Variants of a minibinder against a Pedobacter Rrf2 family regulator

The target was an Rrf2 family transcriptional regulator from Pedobacter.

Target sequence: MKITAQEEYGLRILLHIARHADKEGASIPMISDAEGLSAAYVAKLTRTLRLAGYINSTPGNKGGYILAKPAEDININQVMKVLGGSLYSNKFCEDYSGSLKLCTNSVDCSVRSLWQMIQLSVDQLLDHISLKELISTEQESNLQIINKINTLRTAKL

Starting binder sequence: GPDDFDDDEENGRFLAPFYRQDEQFDRRLRRIRAAGDDASPDAMRQLLRLAARQIRDARQALDQTDNPDRRQSLDDIINYAQYWQRRIRARLAQ

Folding the sequences together gives this model.
């Protein structure tokens, strides 16, 4: 289980676009240059984000992209799933079953229960984080995310 | 719906040749940028010719499709190539 390159760079592209929303958007050359990514790779990831409804081209087709909705309405868990899917899925056993047969459809697979619990915890965390929390500096973003986690704990009480 | 997934994959195959050309362009562009002031004018002129071919091929493809996803992606390809043509021409005029 790991964050994929598509998830990392797709999220960085989305953040770059968010930070230029009031500057006529961000173009593929600007993103490619800023992130050190090939134009083809940026084009593929922007197409994925566009088809998912997170970004739009600017009017007049001048080559820039803007957010399709406010940053606070862009859920990070959904963006991550669009870009790379879940960290653990029901397919995980098929990909890693090898000679050990740990992921046979056994009623008593404790290891599968562990991975499912980890995925649930990640989903619960990320479902409460929006793109807005990531736009700020790293220190400020950490504080906002910690506050979201603490709010989740008190709301359940 | 189900048609969205089939269209997305088919459109990706349609666009793949253009993305391969962009990767060739980007590799040459990176070499020119790494060379800084020592960049070869001949290498820059070669890059201008690649951009012109990409624009021509993308415009021909625009004439063959009404699909909004293909058209937006082809426009992005054209805009990228035109952006670098302007930058390279300005550099050559120095």
């Amino acid at each position: 289980m790991k964050i994929t390159a598509q998830e990392e760079y797709g999220l960085r592209i989305l953040l770059h676009i968010a930070r230029h929303a009031d500057k006529e958007g961000a173009s593929i050359p600007m993103i490619s240059d800023a992130e050190g990514l090939s134009a083809a790779y940026v084009a593929k990831l922007t197409r994925t984000l566009r088809l998912a409804g997170y970004i739009n081209s600017t009017p007049g087709n001048k080559g820039g992209y803007i957010l399709a909705k406010p940053a606070e309405d862009i859920n990070i868990n959904q963006v991550m799933k669009v870009l790379g899917g879940s960290l653990y899925s029901n397919k995980f056993c098929e990909d890693y079953s090898g000679s050990l047969k740990l992921c046979t459809n056994s009623v008593d697979c404790s290891v599968r229960s562990l991975w499912q619990m980890i995925q649930l915890s990640v989903d619960q965390l990320l479902d409460h984080i929006s793109l807005k929390e990531l736009i700020s500096t790293e220190q400020e973003s950490n504080l906002q995310i910690i506050n979201k986690i603490n709010t989740l704990r008190t709301a359940k009480l | 719906g189900p048609d969205d997934f089939d269209d997305d994959e088919e459109n990706g195959r349609f666009l793949a040749p253009f993305y391969r050309q962009d990767e060739q362009f980007d590799r040459r562009l990176r070499r020119i940028r790494a060379a800084g002031d020592d960049a070869s004018p001949d290498a820059m002129r070669q890059l201008l010719r690649l951009a012109a071919r990409q624009i021509r091929d993308a415009r021909q493809a625009l004439d063959q499709t009404d699909n909004p996803d293909r058209r937006q992606s082809l426009d992005d390809i054209i805009n990228y190539a035109q952006y670098w043509q302007r930058r390279i021409r300005a550099r050559l005029a120095q």

All structures and binding outcomes described here came from a model, and none was measured.

The first trial changed binder asparagine 79 to serine, which was predicted to diminish binding relative to the starting design, the initial baseline. Asn79, on helix 3, had lain at the edge of the target loop formed by Asn61, Lys62 and Gly63. The shorter serine may have fallen out of reach of this loop, but the variant could not be placed reliably on the target.

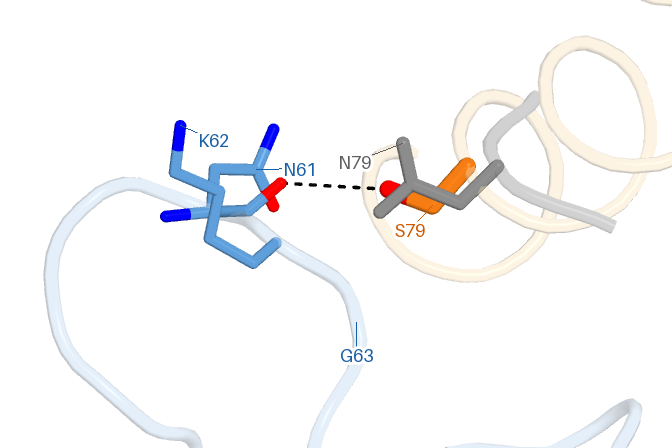
Asparagine 79 to serine beside target Asn61, Lys62 and Gly63, with the old side chain in gray, the new one in orange and target residues in blue. Throughout, dashed lines are the polar contacts of just the one model drawn; only those that persist from model to model count as bonds in the text.

The second trial combined aspartate 75 to glutamine with arginine 91 to alanine, both on binder helix 3, and the modelled interaction got stronger. Neither original residue had a stable contact. Gln75 rested against target Asn61, while Ala91 only grazed target Leu157. Binder Asn79 also gained a hydrogen bond to the Asn61 backbone and contact with target Gly63, although binder Asp26 lost its packing against target Ser38. A neutral amide may have suited this loop, but the two edits were not separated. The pair entered the baseline.

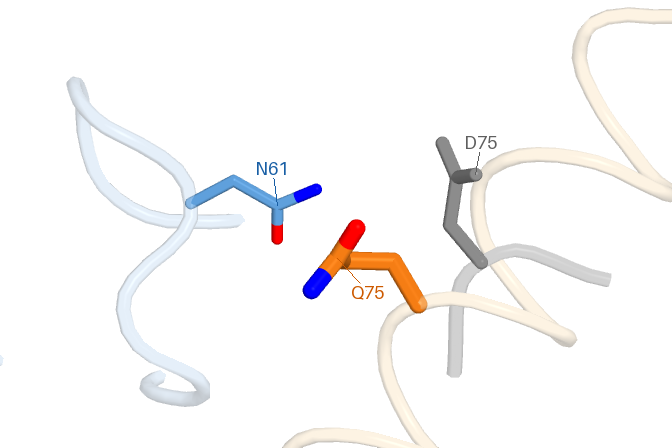
Aspartate 75 to glutamine, shown with target Asn61.

Changing tyrosine 19 to isoleucine on binder helix 1 made the design far less likely to bind, by the model. The tyrosine had lain against Ala43 and Lys44 on a target helix. The variant gave no dependable complex, but a short, branched side chain probably could not cover the surface that the ring had reached.

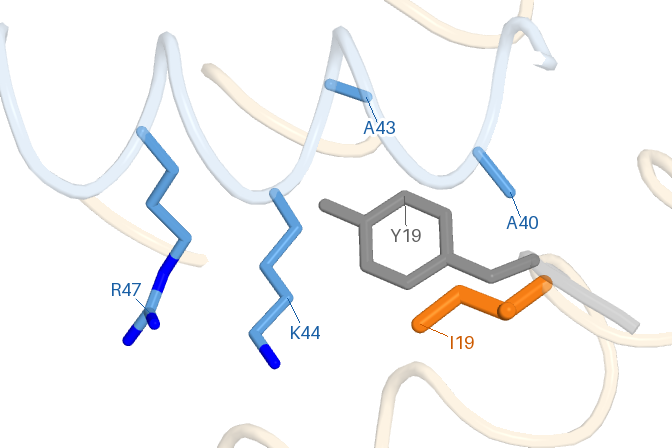
Tyrosine 19 to isoleucine, with target Ala40, Ala43, Lys44 and Arg47.

On the same binder helix, leucine 15 to phenylalanine was predicted to impair binding severely. Leu15 had made only glancing contact with target Arg47. The larger, rigid ring may have crowded this spot, although the variant's placement was too uncertain to confirm that.

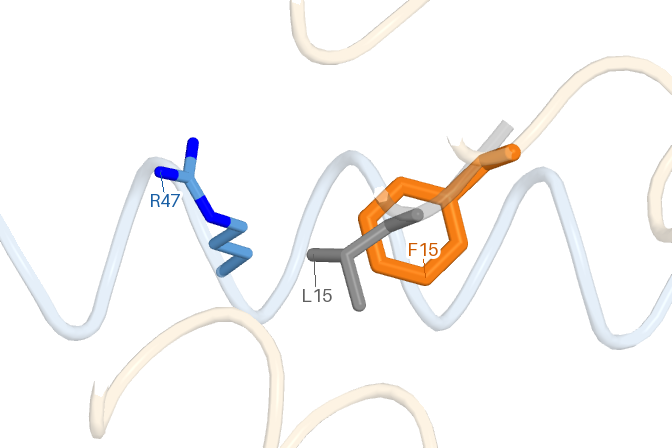
Leucine 15 to phenylalanine, next to target Arg47.

With the edit of tyrosine 80 to lysine on binder helix 3, the modelled interaction got much weaker. Tyr80 had covered target Pro29 and Ala39, both small and nonpolar. No reliable arrangement emerged for the lysine variant, plausibly because a charged amine was costly to bury against that patch.

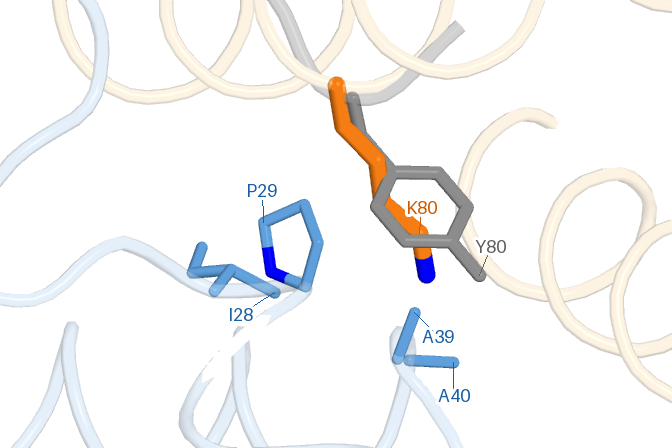
Tyrosine 80 to lysine, with the variant laid onto the earlier pose near target Ile28, Pro29, Ala39 and Ala40.

The sixth trial paired aspartate 26 to lysine with arginine 87 to methionine and was predicted to diminish binding greatly. Asp26 on binder helix 1 had formed a hydrogen bond to the backbone of target Ala39, and Arg87 on helix 3 had leaned on target Leu157. Lysine cannot accept a hydrogen bond as aspartate does, but with two edits and no trustworthy complex, the loss could not be assigned to either.

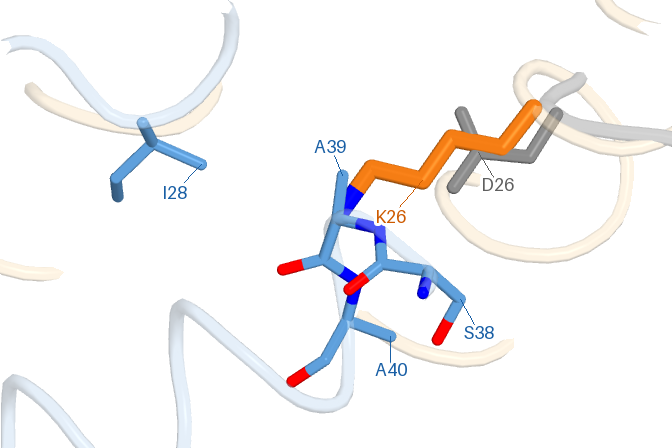
Aspartate 26 to lysine, with the variant laid onto the earlier pose near target Ile28, Ser38, Ala39 and Ala40.

Aspartate 26 to glutamate, together with alanine 91 to arginine, left the design far less likely to bind, by the model. Glu26 kept the hydrogen bond to target Ala39 and lay against Ser38 and Ala39, while the restored Arg91 found no lasting partner. However, the binder shifted, and its Tyr19 lost contact with target Lys44. The extra methylene of glutamate may have displaced helix 1, though an effect of position 91 could not be excluded.

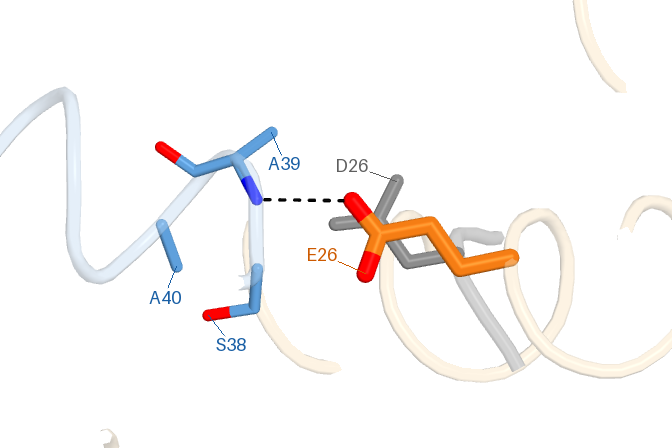
Aspartate 26 to glutamate, with target Ser38, Ala39 and Ala40.

The eighth trial, glutamate 9 to aspartate in the binder's N-terminal loop, was predicted to boost binding greatly. The edit shortened the side chain and preserved its charge. Neither residue touched the target consistently in this comparison, so the contacts did not explain the result. Asp9 was carried into the baseline.

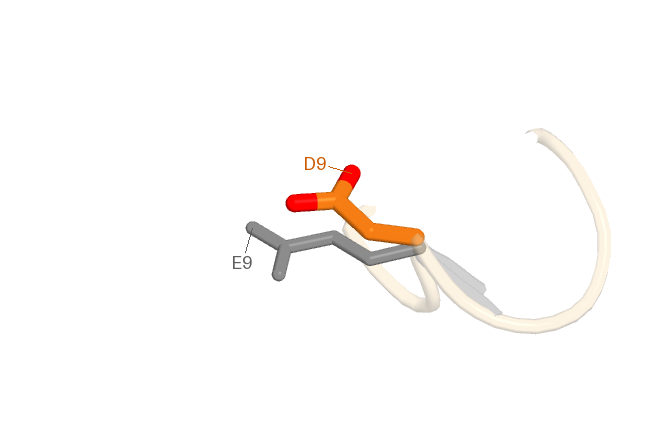
Glutamate 9 to aspartate, with no target residue close enough to be drawn.

After aspartate 76 to tyrosine on binder helix 3, the modelled interaction became far weaker. Asp76 had formed a salt bridge with target Arg50 and a hydrogen bond with Tyr65, while fitting against Ile28 and Tyr65. The variant docked differently, with Tyr76 meeting target Ser32 and Asp33 and hydrogen bonding to the backbone of Ser32 and Leu37. The original site apparently favored a compact acid over a bulky, neutral ring.

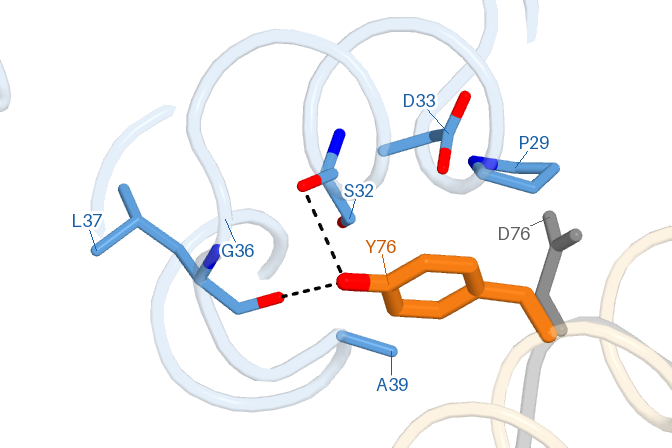
Aspartate 76 to tyrosine, with the old binder laid onto the new pose near target Ser32, Asp33 and Leu37.

Aspartate 8 to isoleucine, in the binder's N-terminal loop, left predicted binding about the same. Asp8 had formed a salt bridge with target Arg47 in the starting design but only brushed it in the baseline, and Ile8 had no regular contact. There was probably little left to lose at this position. The edit was not retained.

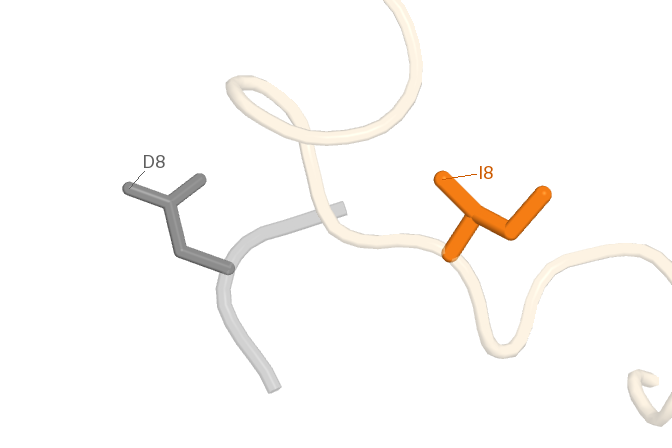
Aspartate 8 to isoleucine, with the old binder laid onto the new pose and no target residue near enough to draw.

Serine 73 to threonine on binder helix 3 was predicted to impair binding sharply. Both residues hydrogen bonded to target Arg50, and the variant even added contacts from binder Asp26 to target Ser38 and from binder Tyr80 to target Ile28. The contacts therefore did not account for the loss. Threonine's branched side chain may have fitted poorly in the helix or at the interface.

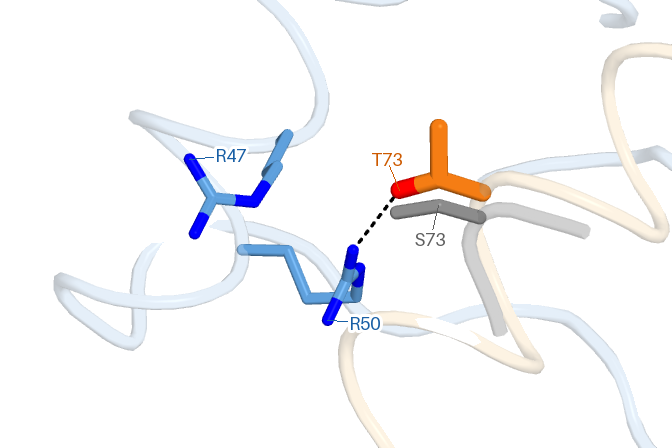
Serine 73 to threonine, beside target Arg47 and Arg50.

The twelfth trial joined tyrosine 80 to asparagine with tyrosine 83 to phenylalanine on binder helix 3, and the modelled interaction was essentially unchanged. Both new residues still met target Pro29, although position 80 no longer reached Ala39. Binder Asp26 exchanged its hydrogen bond to target Ala39 for packing against Ser38, and binder Glu23 gained a hydrogen bond to that serine. This suggested that the earlier result with Lys80 owed more to lysine's charge or length than to the missing ring. The baseline kept both tyrosines.

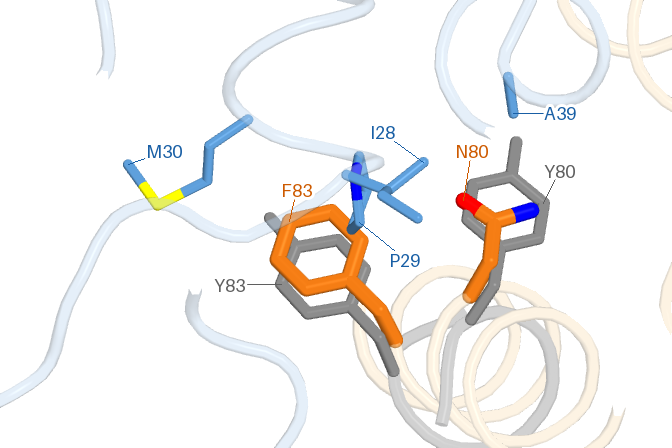
Tyrosine 80 to asparagine and tyrosine 83 to phenylalanine, with target Ile28, Pro29, Met30 and Ala39.

With proline 2 to threonine, the design was about as likely to bind as the baseline, by the model. Neither residue, near the tip of the binder's N-terminal loop, held a contact with the target, which was consistent with the lack of effect. Pro2 stayed.

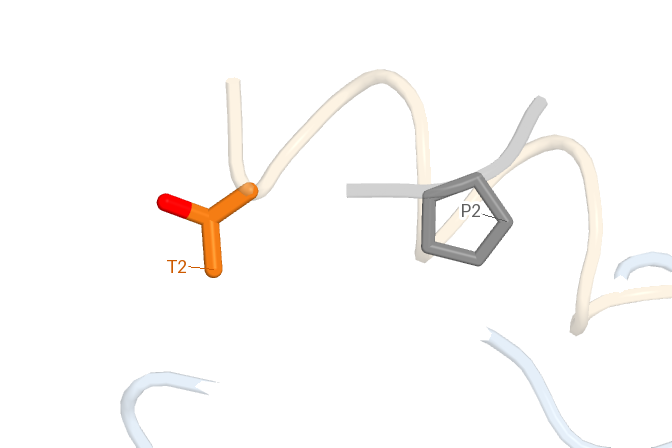
Proline 2 to threonine, with the old binder laid onto the new pose and no target residue within drawing range.

The single edit of aspartate 26 to methionine on binder helix 1 was predicted to diminish binding by a large margin. Met26 rested on target Ser38 but lacked the hydrogen bond to the Ala39 backbone. Binder Glu23 lost contact with target Ala40, which instead met binder Asp22 through packing and a backbone hydrogen bond, and binder Tyr80 reached target Ile28. Alongside the lysine and glutamate variants, this suggested a preference for a short acid. The Ala39 bond alone was unlikely to explain it, since the twelfth trial had lost that bond without penalty.

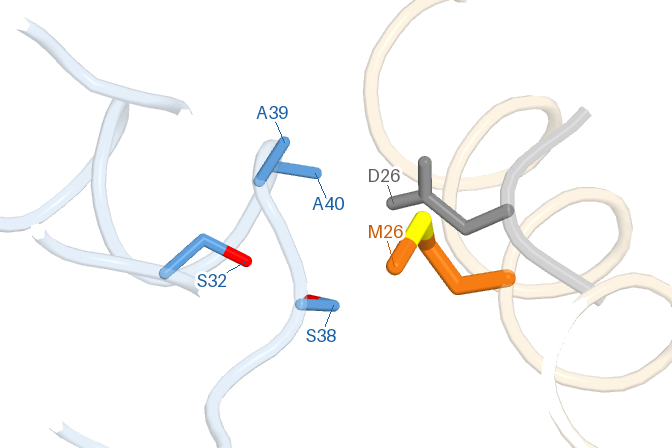
Aspartate 26 to methionine, with target Ser32, Ser38, Ala39 and Ala40.

Phenylalanine 5 to leucine, combined with glutamine 75 to phenylalanine, made no appreciable difference to predicted binding. Phe5 in the binder's loop had no settled partner, whereas Leu5 lay among target Gln6, Tyr41, Lys44 and Leu45. Phe75 met target Asn61 as Gln75 had. The added contacts may have been worth little, or the two edits may have offset each other. Neither was carried forward.

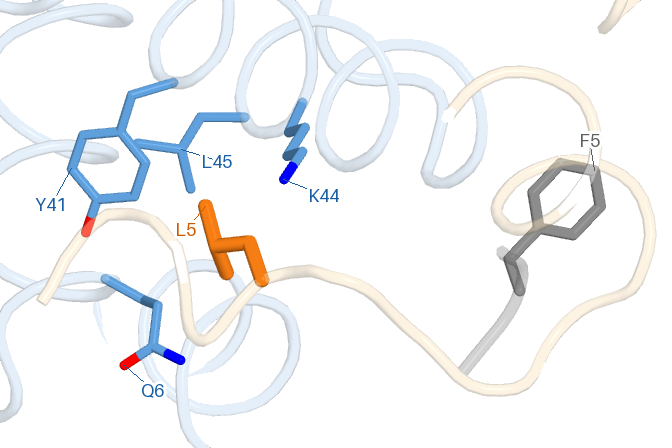
Phenylalanine 5 to leucine, with the old binder laid onto the new pose near target Gln6, Tyr41, Lys44 and Leu45.

Aspartate 22 to methionine on binder helix 1 was predicted to improve binding. Asp22 had no persistent contact in the baseline, but Met22 stretched across target Ala39, Ala40 and Ala43, and binder Asp26 gained packing against Ala39. These alanines formed a nonpolar surface that a flexible, hydrophobic side chain presumably covered better than a carboxylate could. Met22 joined the baseline.

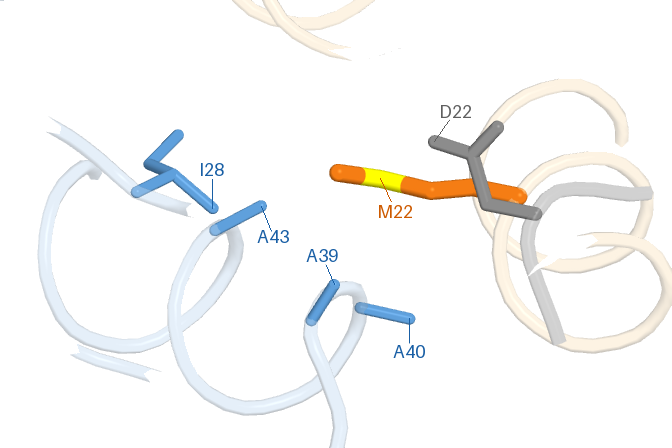
Aspartate 22 to methionine, with target Ile28, Ala39, Ala40 and Ala43.

At the adjacent binder position, glutamate 23 to histidine left the modelled interaction about as strong as before. Glu23 had hydrogen bonded to target Ser38, while His23 only skimmed Ser38 and Ala40. In the binder's loop, Pro2 and Phe5 gained contact with target Tyr41 and Ala40, respectively, and the Asp4 backbone hydrogen bonded to target Lys44. The Ser38 bond may have been dispensable, or these contacts may have compensated. Glu23 was retained.

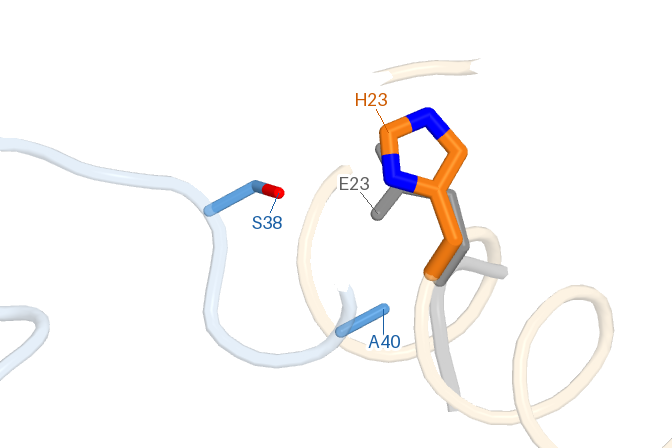
Glutamate 23 to histidine, beside target Ser38 and Ala40.

The best design overall came from the sixteenth trial and carried glutamate 9 to aspartate, aspartate 22 to methionine, aspartate 75 to glutamine and arginine 91 to alanine. By the model, it was far more likely to bind than the starting design, and its interface was predicted with confidence.

Final binder sequence: GPDDFDDDDENGRFLAPFYRQMEQFDRRLRRIRAAGDDASPDAMRQLLRLAARQIRDARQALDQTDNPDRRQSLQDIINYAQYWQRRIRAALAQ

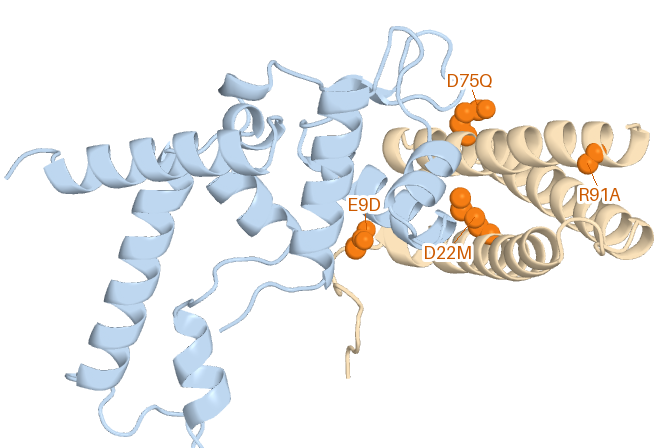
The whole final complex, with the target in pale blue, the binder in pale orange and the side chains that differ from the start as orange spheres.

Overall, the predictions favored a binder that covered the target's small nonpolar residues and placed short polar side chains beside them. On binder helix 1, this meant an aromatic Tyr19 against target Ala43 and Lys44, a hydrophobic Met22 over the alanine patch, and a short, acidic Asp26 at the backbone of target Ala39. On helix 3, binder Asp69, Ser73 and Asp76 engaged target Arg50, and binder Asn79 bonded to the backbone of target Asn61. Binder positions 80 and 83 covered target Pro29 and tolerated a different pair of uncharged residues. Aspartate was strongly preferred to glutamate at binder position 9 and formed a salt bridge with target Arg47 in the final complex, although that contact was not evident when the edit was made.

The predictions disfavored more bulk at binder positions 15, 73 and 76, smaller residues at 19 and 79, lysine at 80, and every variant that replaced Asp26. Edits at positions 2, 8 and 23 made little difference. Added contacts alone did not reliably signal stronger predicted binding, and even conservative edits had large modelled effects.